The target is a DinB-like domain-containing protein from the Asgard group.

Target sequence: MQYTTKTFLKKMKYRRKHWDSLINTIIKKRLDKEKISEKWYFKDVICHITWYDIEVLKALETKSIVESKFWNASISERNEMIFNDTQEITLDKILKESKRVFKDLINKIEDLSDEDLNSDEYIKRKSDKRITWDFVGANDFWHFEDHEDVLIERFDLDYGM

Starting binder sequence: LRVRFGFKSDELQSAAKALSGPLSEDEEVIARIPDPADRAVVRAFAEYRRARRQADIEDDLEQ

This is the structural model for those sequences.
């Protein structure tokens, strides 16, 4: 059995709610003022995730990543590019952008047929195939989840869900 | 339930943050960690999140 557009959207919204809850906890505890690593603050995590959502949305709109400098770059190059481009963005501004981009992504997924969501040819790739929902999930809510683990570890949070 | 990985340094936390996207990129990040004990910690994190993602997919999809 495969995802339907309806079941996949339900998952996206459910996982975003969990991520938003962690965001609120971080801000309430003023942990956004603490370093996560040598160069990164919480703002940088939000920028990083937001840029991936933007690039996913672009990939869905153009139906190709063949000529994408972002998707053809290494993860290290992507991270550096995003970090360098986002140093002047405030936390309040990127939180608003994160919500707007996520809404646009939800609207784009709502317009996909079940067939397009489960296709490994909807987004053209150079050399491999990837199912649409796997591509979106890996770069949206499974991406949130990876950062949730790191944040919970870094700040010793009692946060299980 | 909480899983702890023992990230003892900013470098290990940064390596853990770099783990995203395809599995082949996880191995690239892990391979660049010079100390075997540190490599094992980050590998355990990568394996945990891969298994959790697979279980999540299996729970969502009837087999």
């Amino acid at each position: 059995m495969q995802y339907t557009t309806k079941t996949f959207l339900k998952k996206m919204k459910y996982r975003r709610k969990h991520w938003d809850s962690l965001i609120n906890t971080i801000i309430k505890k003023r942990l956004d003022k603490e370093k996560i690593s040598e160069k990164w603050y919480f703002k940088d995590v939000i920028c990083h995730i937001t840029w991936y959502d933007i690039e996913v949305l672009k990939a869905l709109e153009t139906k190709s990543i063949v000529e994408s400098k972002f998707w053809n770059a290494s993860i290290s190059e992507r991270n550096e590019m995003i970090f360098n481009d986002t140093q002047e963005i405030t936390l309040d501004k990127i939180l608003k952008e994160s919500k707007r981009v996520f809404k646009d992504l939800i609207n784009k997924i709502e317009d996909l047929s079940d067939e397009d969501l489960n296709s490994d040819e909807y987004i053209k790739r150079k050399s491999d195939k990837r199912i649409t929902w796997d591509f979106v999930g890996a770069n949206d809510f499974w991406h949130f989840e990876d950062h949730e683990d790191v944040l919970i570890e870094r700040f010793d949070l009692d946060y299980g869900m | 339930l909480r899983v702890r990985f023992g990230f003892k340094s900013d470098e290990l936390q940064s390596a853990a943050k770099a783990l995203s996207g395809p599995l082949s990129e996880d191995e690239e990040v892990i391979a660049r960690i010079p100390d075997p004990a540190d490599r094992a910690v980050v590998r355990a994190f990568a394996e945990y999140r891969r298994a959790r993602r697979q279980a999540d997919i299996e729970d969502d999809l009837e087999q």

Every structure and every change in binding described here comes from prediction, not measurement.

What happens when the starting binder, our first template, takes S14D in helix 1 and P22D in the following loop? The pair is predicted to diminish binding. S14 hydrogen-bonds to target S37, while P22 only grazes target R130. The variant cannot be placed reliably on the target, so neither aspartate can be singled out.

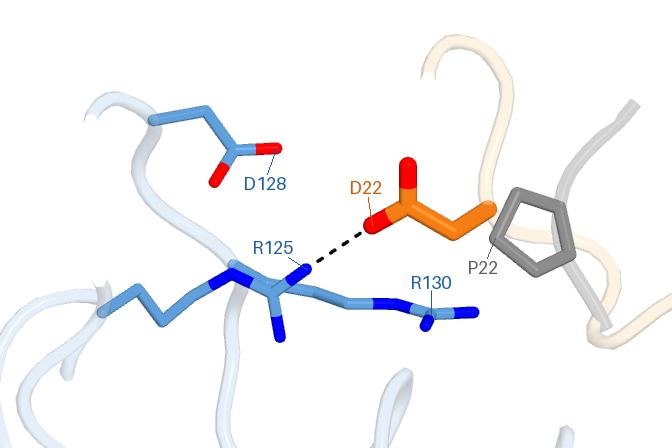
Binder P22D near target R125, D128 and R130, with the old side chain gray, the new one orange and target residues blue. The close-ups each come from a single predicted structure, whose polar contacts are dashed; a bond that most other predictions lack is treated as absent in the text.

How about K8V in a loop, with L61F in helix 3? Predicted binding is reduced. K8 has no lasting contact, whereas L61 rests against target Q2, Y3 and W133. A ring may fit poorly there, but the variant's position is uncertain and both mutations could contribute.

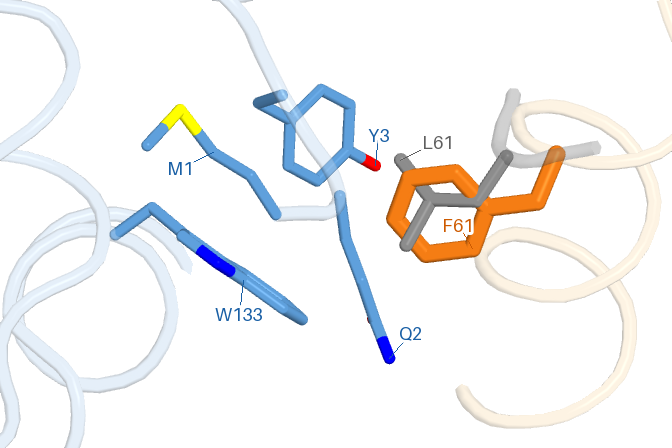
Binder L61F beside target M1, Q2, Y3 and W133.

Does I57L, also in helix 3, make a difference? It is expected to reduce affinity. I57 lies against target W133 and W142, and with leucine no dependable binding arrangement emerges. The two side chains are isomers, so shape probably matters here as well as hydrophobicity.

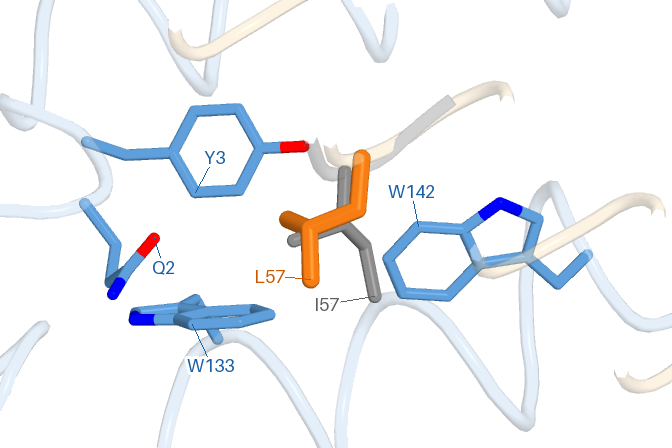
Binder I57L among target Q2, Y3, W133 and W142.

What do R53F and E62D do to the same helix? They bring a large predicted loss and leave the binder's placement unclear. R53 forms a salt bridge with target D134 and leans on W142, though it is also near the positive R130. E62 holds no consistent contact. Phenylalanine cannot keep the salt bridge, a plausible cause that this pair does not isolate.

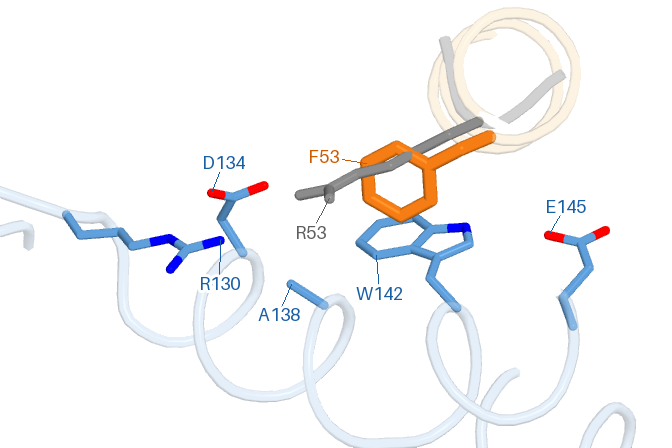
Binder R53F, laid onto the template's pose, with target R130, D134, A138, W142 and E145.

And R52Y with D56P, one helical turn apart? Together they are predicted to impair binding severely, and the model settles on no trustworthy complex. R52 pairs with target E145 and D149, while D56 pairs with target K11 and R15 and hydrogen-bonds to W142. Both charges vanish, and proline may also distort the helix.

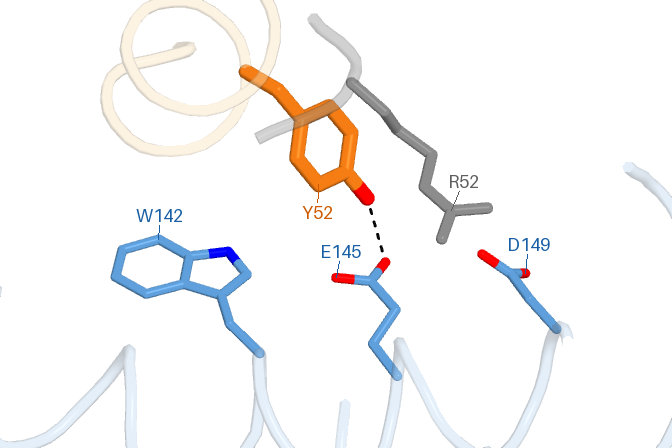
Binder R52Y near target W142, E145 and D149.

Where do F7R, in the N-terminal loop, and D60G, in helix 3, take us? Predicted binding is sharply reduced, with no clear docking position. F7 touches target E153 and hydrogen-bonds to it through the backbone. D60 hydrogen-bonds to target Y3 and forms a salt bridge with K11, neither of which glycine can do. Either mutation could be responsible.

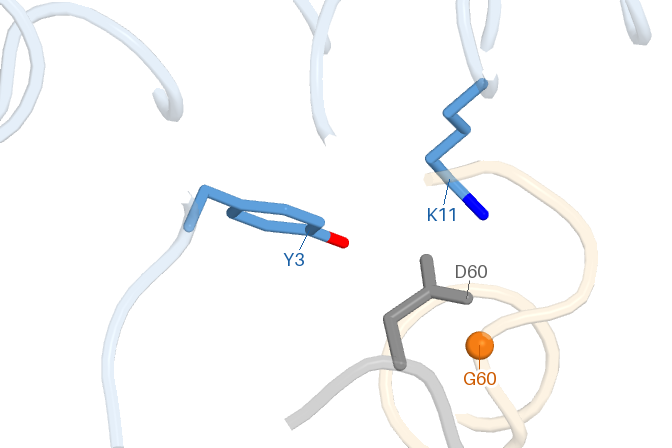
Binder D60G, laid onto the template's pose, with target Y3 and K11.

What does R49Y do alone in helix 3? It is expected to reduce affinity greatly. R49 lies against target D146 and forms a salt bridge with it, whereas the tyrosine variant has no reliable placement. This acidic spot appears to favor a positive partner.

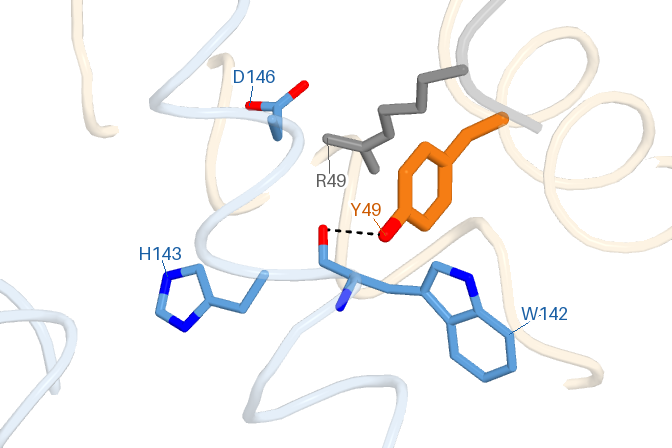
Binder R49Y beside target W142, H143 and D146.

How does D56I fare? It is another large predicted loss, again without a well-defined complex. Isoleucine escapes aspartate's repulsion from target E145, but cannot form its salt bridges to K11 and R15 or its hydrogen bond to W142. Those bonds seem to outweigh the repulsion.

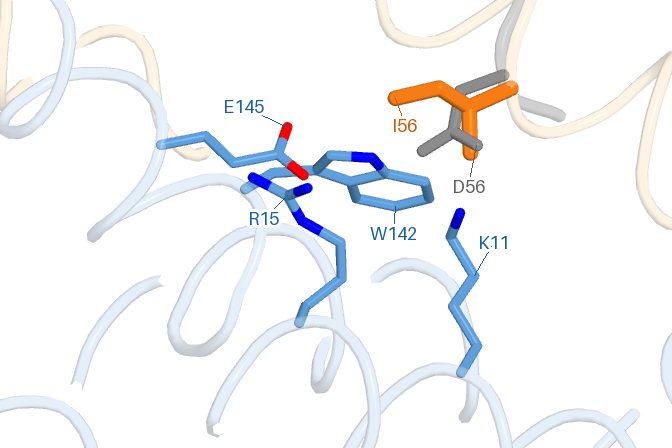
Binder D56I among target K11, R15, W142 and E145.

What about S20W, in the loop after helix 1? It is predicted to diminish binding. Serine only brushes target Y52, I75, H143 and D146. Tryptophan may be too bulky for that space, although the variant's placement is too uncertain to show a clash.

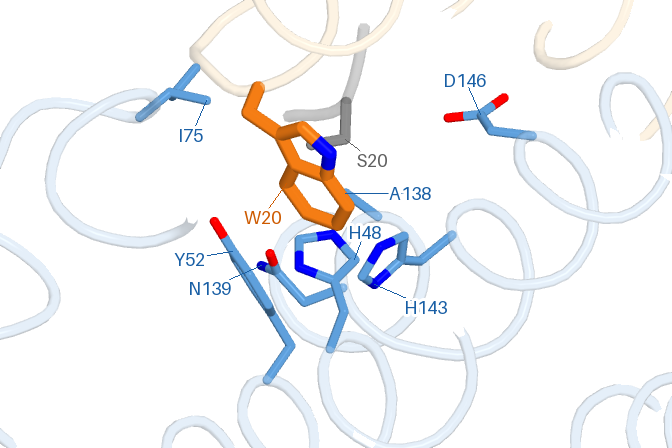
Binder S20W surrounded by target residues including Y52, I75, H143 and D146.

Back at position 56, what comes of D56E? Predicted binding is essentially unchanged, and the template stays. Glutamate keeps the bonds to target K11 and W142 but drops the one to R15, while binder D10 slips off target S37. Compared with isoleucine, this suggests that an acid matters more than its exact length.

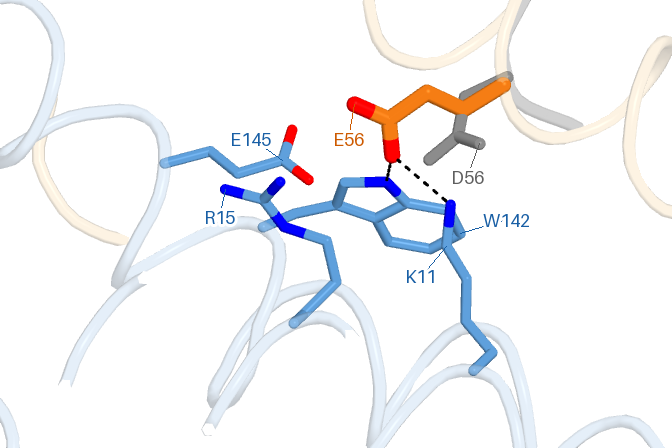
Binder D56E among target K11, R15, W142 and E145.

How does helix 1 respond to K17L? The mutation is predicted to boost binding and enters the template. Lysine lies against target I36, W40, H147 and V150 and hydrogen-bonds to S37. Leucine keeps only W40, H147 and V150, but probably suits this largely nonpolar patch because it has no charge to bury. Elsewhere, binder Q13 and R32 gain hydrogen bonds to target R154 and S76.

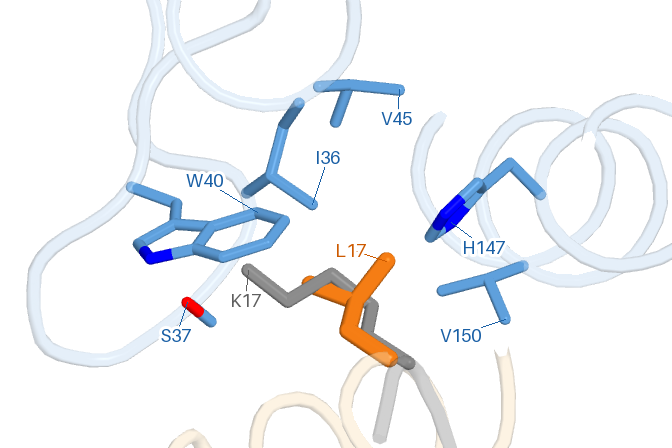
Binder K17L with target I36, S37, W40, V45, H147 and V150.

Do R39A and E62D, both in helix 3, change anything? Predicted binding stays about level, so neither is kept. Neither position holds a stable contact before or after, and gains and losses elsewhere seem to cancel. This hints that R53F was the costlier partner of E62D earlier, though the template has since changed.

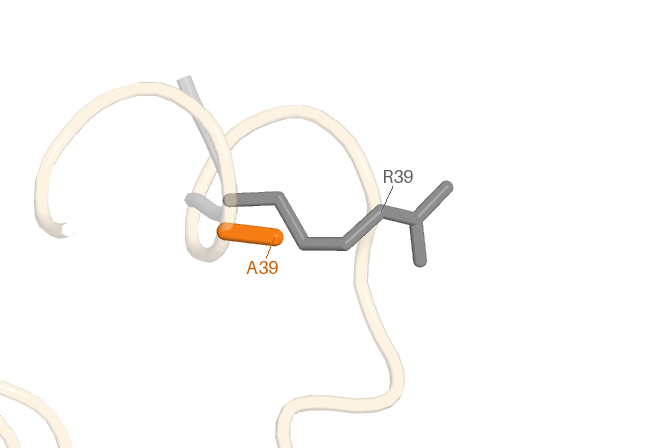
Binder R39A, with no target residue close enough to draw.

What if A18G, in helix 1, accompanies P22D? The pair is expected to enhance affinity, and both carry forward. Position 18 skims target I75 and N79 either way. Proline 22 makes only glancing contact with target I75 and R78, but aspartate forms a salt bridge with R130. Binder D10 also pairs with target R154, and binder V29 meets target I75. The new charge pairs may help, but glycine's share is unknown.

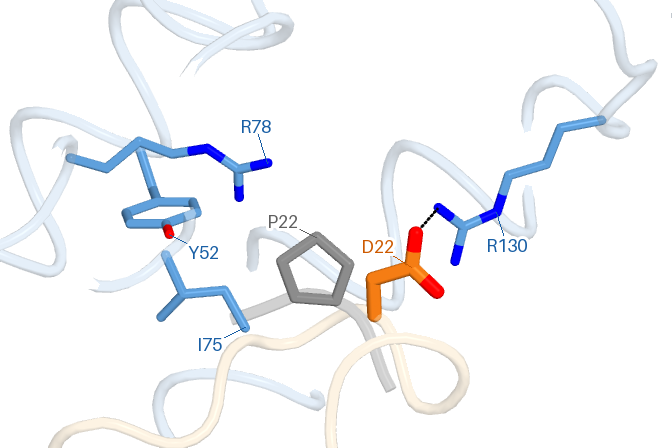
Binder P22D near target Y52, I75, R78 and R130.

How does S14D behave alone on this template? It is predicted to impair binding. Serine now sits loosely by target S37 and E38. Aspartate gains a hydrogen bond to S37 but brings its negative charge close to E38, which likely costs more. Binder R2 also loses its bonds to target D156 and L157.

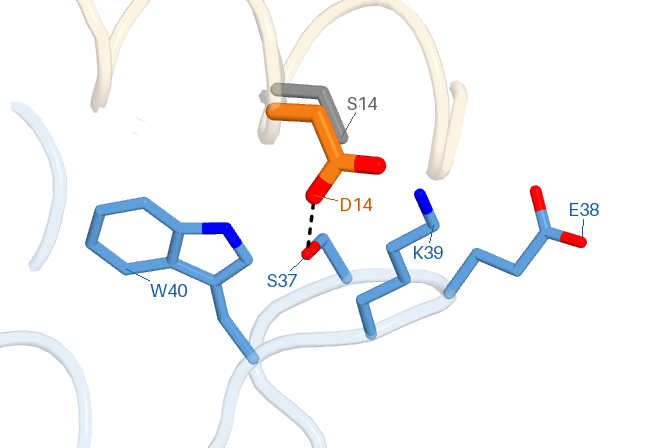
Binder S14D beside target S37, E38, K39 and W40.

And S14D together with E62L? The result is a predicted loss. Leucine settles against target M1, which glutamate scarcely reached. However, D14 again faces target E38, and binder D10 loses its salt bridge to target R154. Any benefit from leucine seems insufficient to compensate.

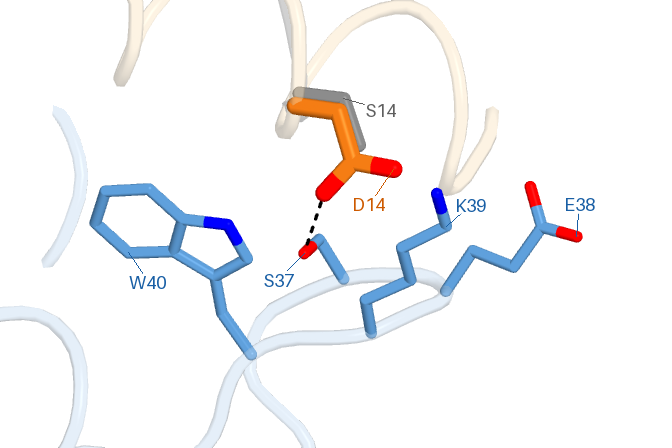
Binder S14D, from the variant with E62L, beside target S37, E38, K39 and W40.

What does S14Q do at the same site? It is predicted to improve binding and joins the template. Glutamine hydrogen-bonds to target S37 and the K39 backbone, and nestles against S37, E38 and W40. Binder D10 adds a backbone hydrogen bond to target E38. Longer than serine and neutral, unlike aspartate, glutamine apparently reaches this loop without being repelled.

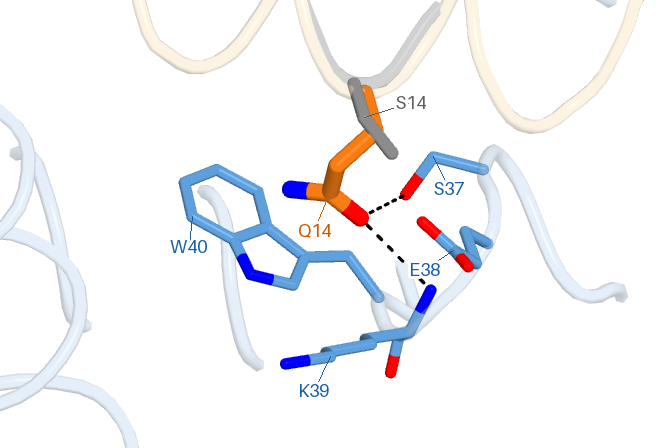
Binder S14Q beside target S37, E38, K39 and W40.

What follows from Q13Y in helix 1 and V29I in helix 2? They give a predicted gain, and both are kept. Tyrosine retains glutamine's contacts with target S37 and R154, adds V150 and hydrogen-bonds to the R154 backbone. Isoleucine rests on target I75, as valine did. The ring's wider reach may explain the gain, though it is not tested alone. Binder D10 and D22 lose their salt bridges, so those appear dispensable here.

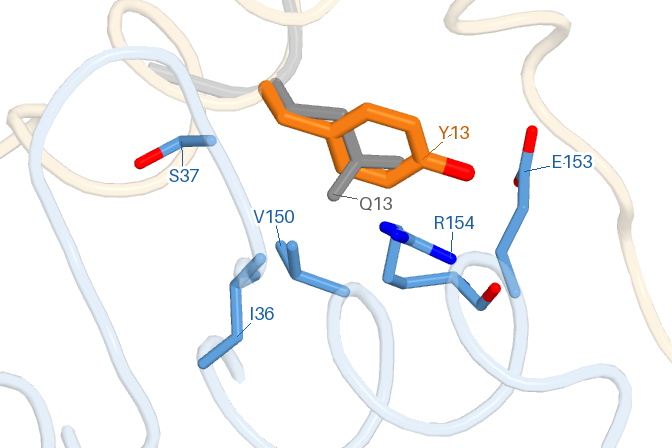
Binder Q13Y with target I36, S37, V150, E153 and R154.

How do Y13V and, in helix 3, Y48R compare? Predicted binding is reduced. Valine touches target I36 and S37 but no longer reaches V150 or R154. At position 48, tyrosine's faint contact with target D149 disappears. The result fits a preference for a long side chain at 13, although Y48R may contribute.

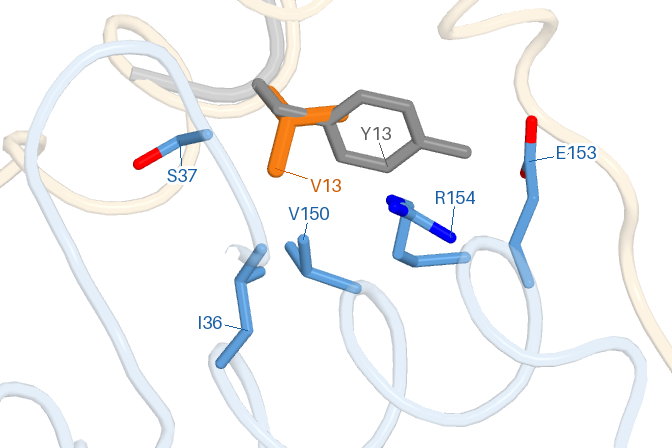
Binder Y13V with target I36, S37, V150, E153 and R154.

What about I29S with I57F? They are predicted to diminish binding greatly, and the template stands. Serine gives up the contact with target I75. Phenylalanine keeps target W133 but trades W142 for Y3, and binder L61 loses Y3. Both mutations disturb nonpolar contacts, and the change at 57 echoes the shape sensitivity suggested by I57L.

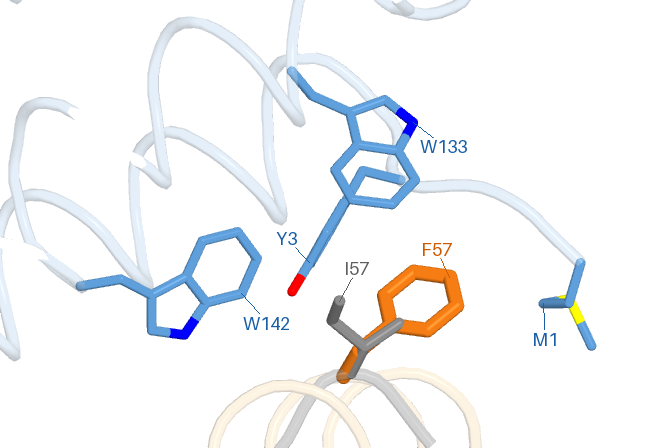
Binder I57F among target M1, Y3, W133 and W142.

The best design therefore carries Q13Y, S14Q, K17L, A18G, P22D and V29I. It is predicted to bind far better than the start, with a confidently modelled interface.

Final binder sequence: LRVRFGFKSDELYQAALGLSGDLSEDEEIIARIPDPADRAVVRAFAEYRRARRQADIEDDLEQ

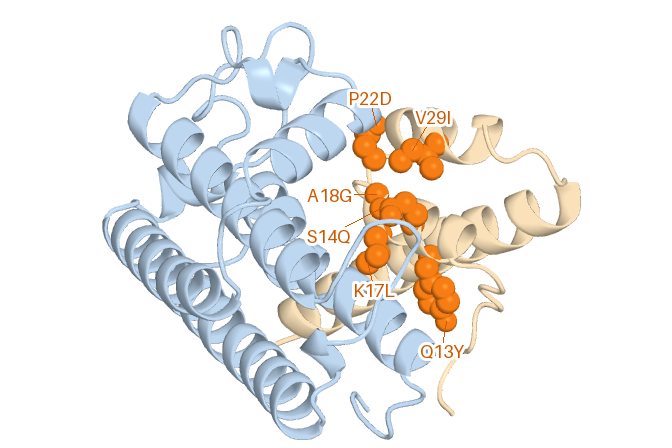
The whole final complex, with the target pale blue, the binder pale orange and side chains that differ from the start as orange spheres.

So what does this target want from a binder? Along helix 3, the predictions favor complementary charges: binder R49, R52 and R53 facing target D146, E145, D149 and D134, and acids at binder 56 and 60 facing target K11. Positions 49 and 56 have the clearest evidence, since they were changed alone. They also favor isoleucine at 57 against target W133 and W142, with binder L61 beside the target's N-terminus.

In helix 1, they favor leucine at 17 against target W40, H147 and V150, neutral glutamine at 14 and probably tyrosine at 13. Binder I29 supplies a nonpolar partner for target I75, and the backbone of binder residues 5 to 7 hydrogen-bonds to target E153. The predictions argue against aspartate at 14 beside target E38, tryptophan at 20, reshaping the side chain at 57 and replacing the interface charges of helix 3 with neutral residues.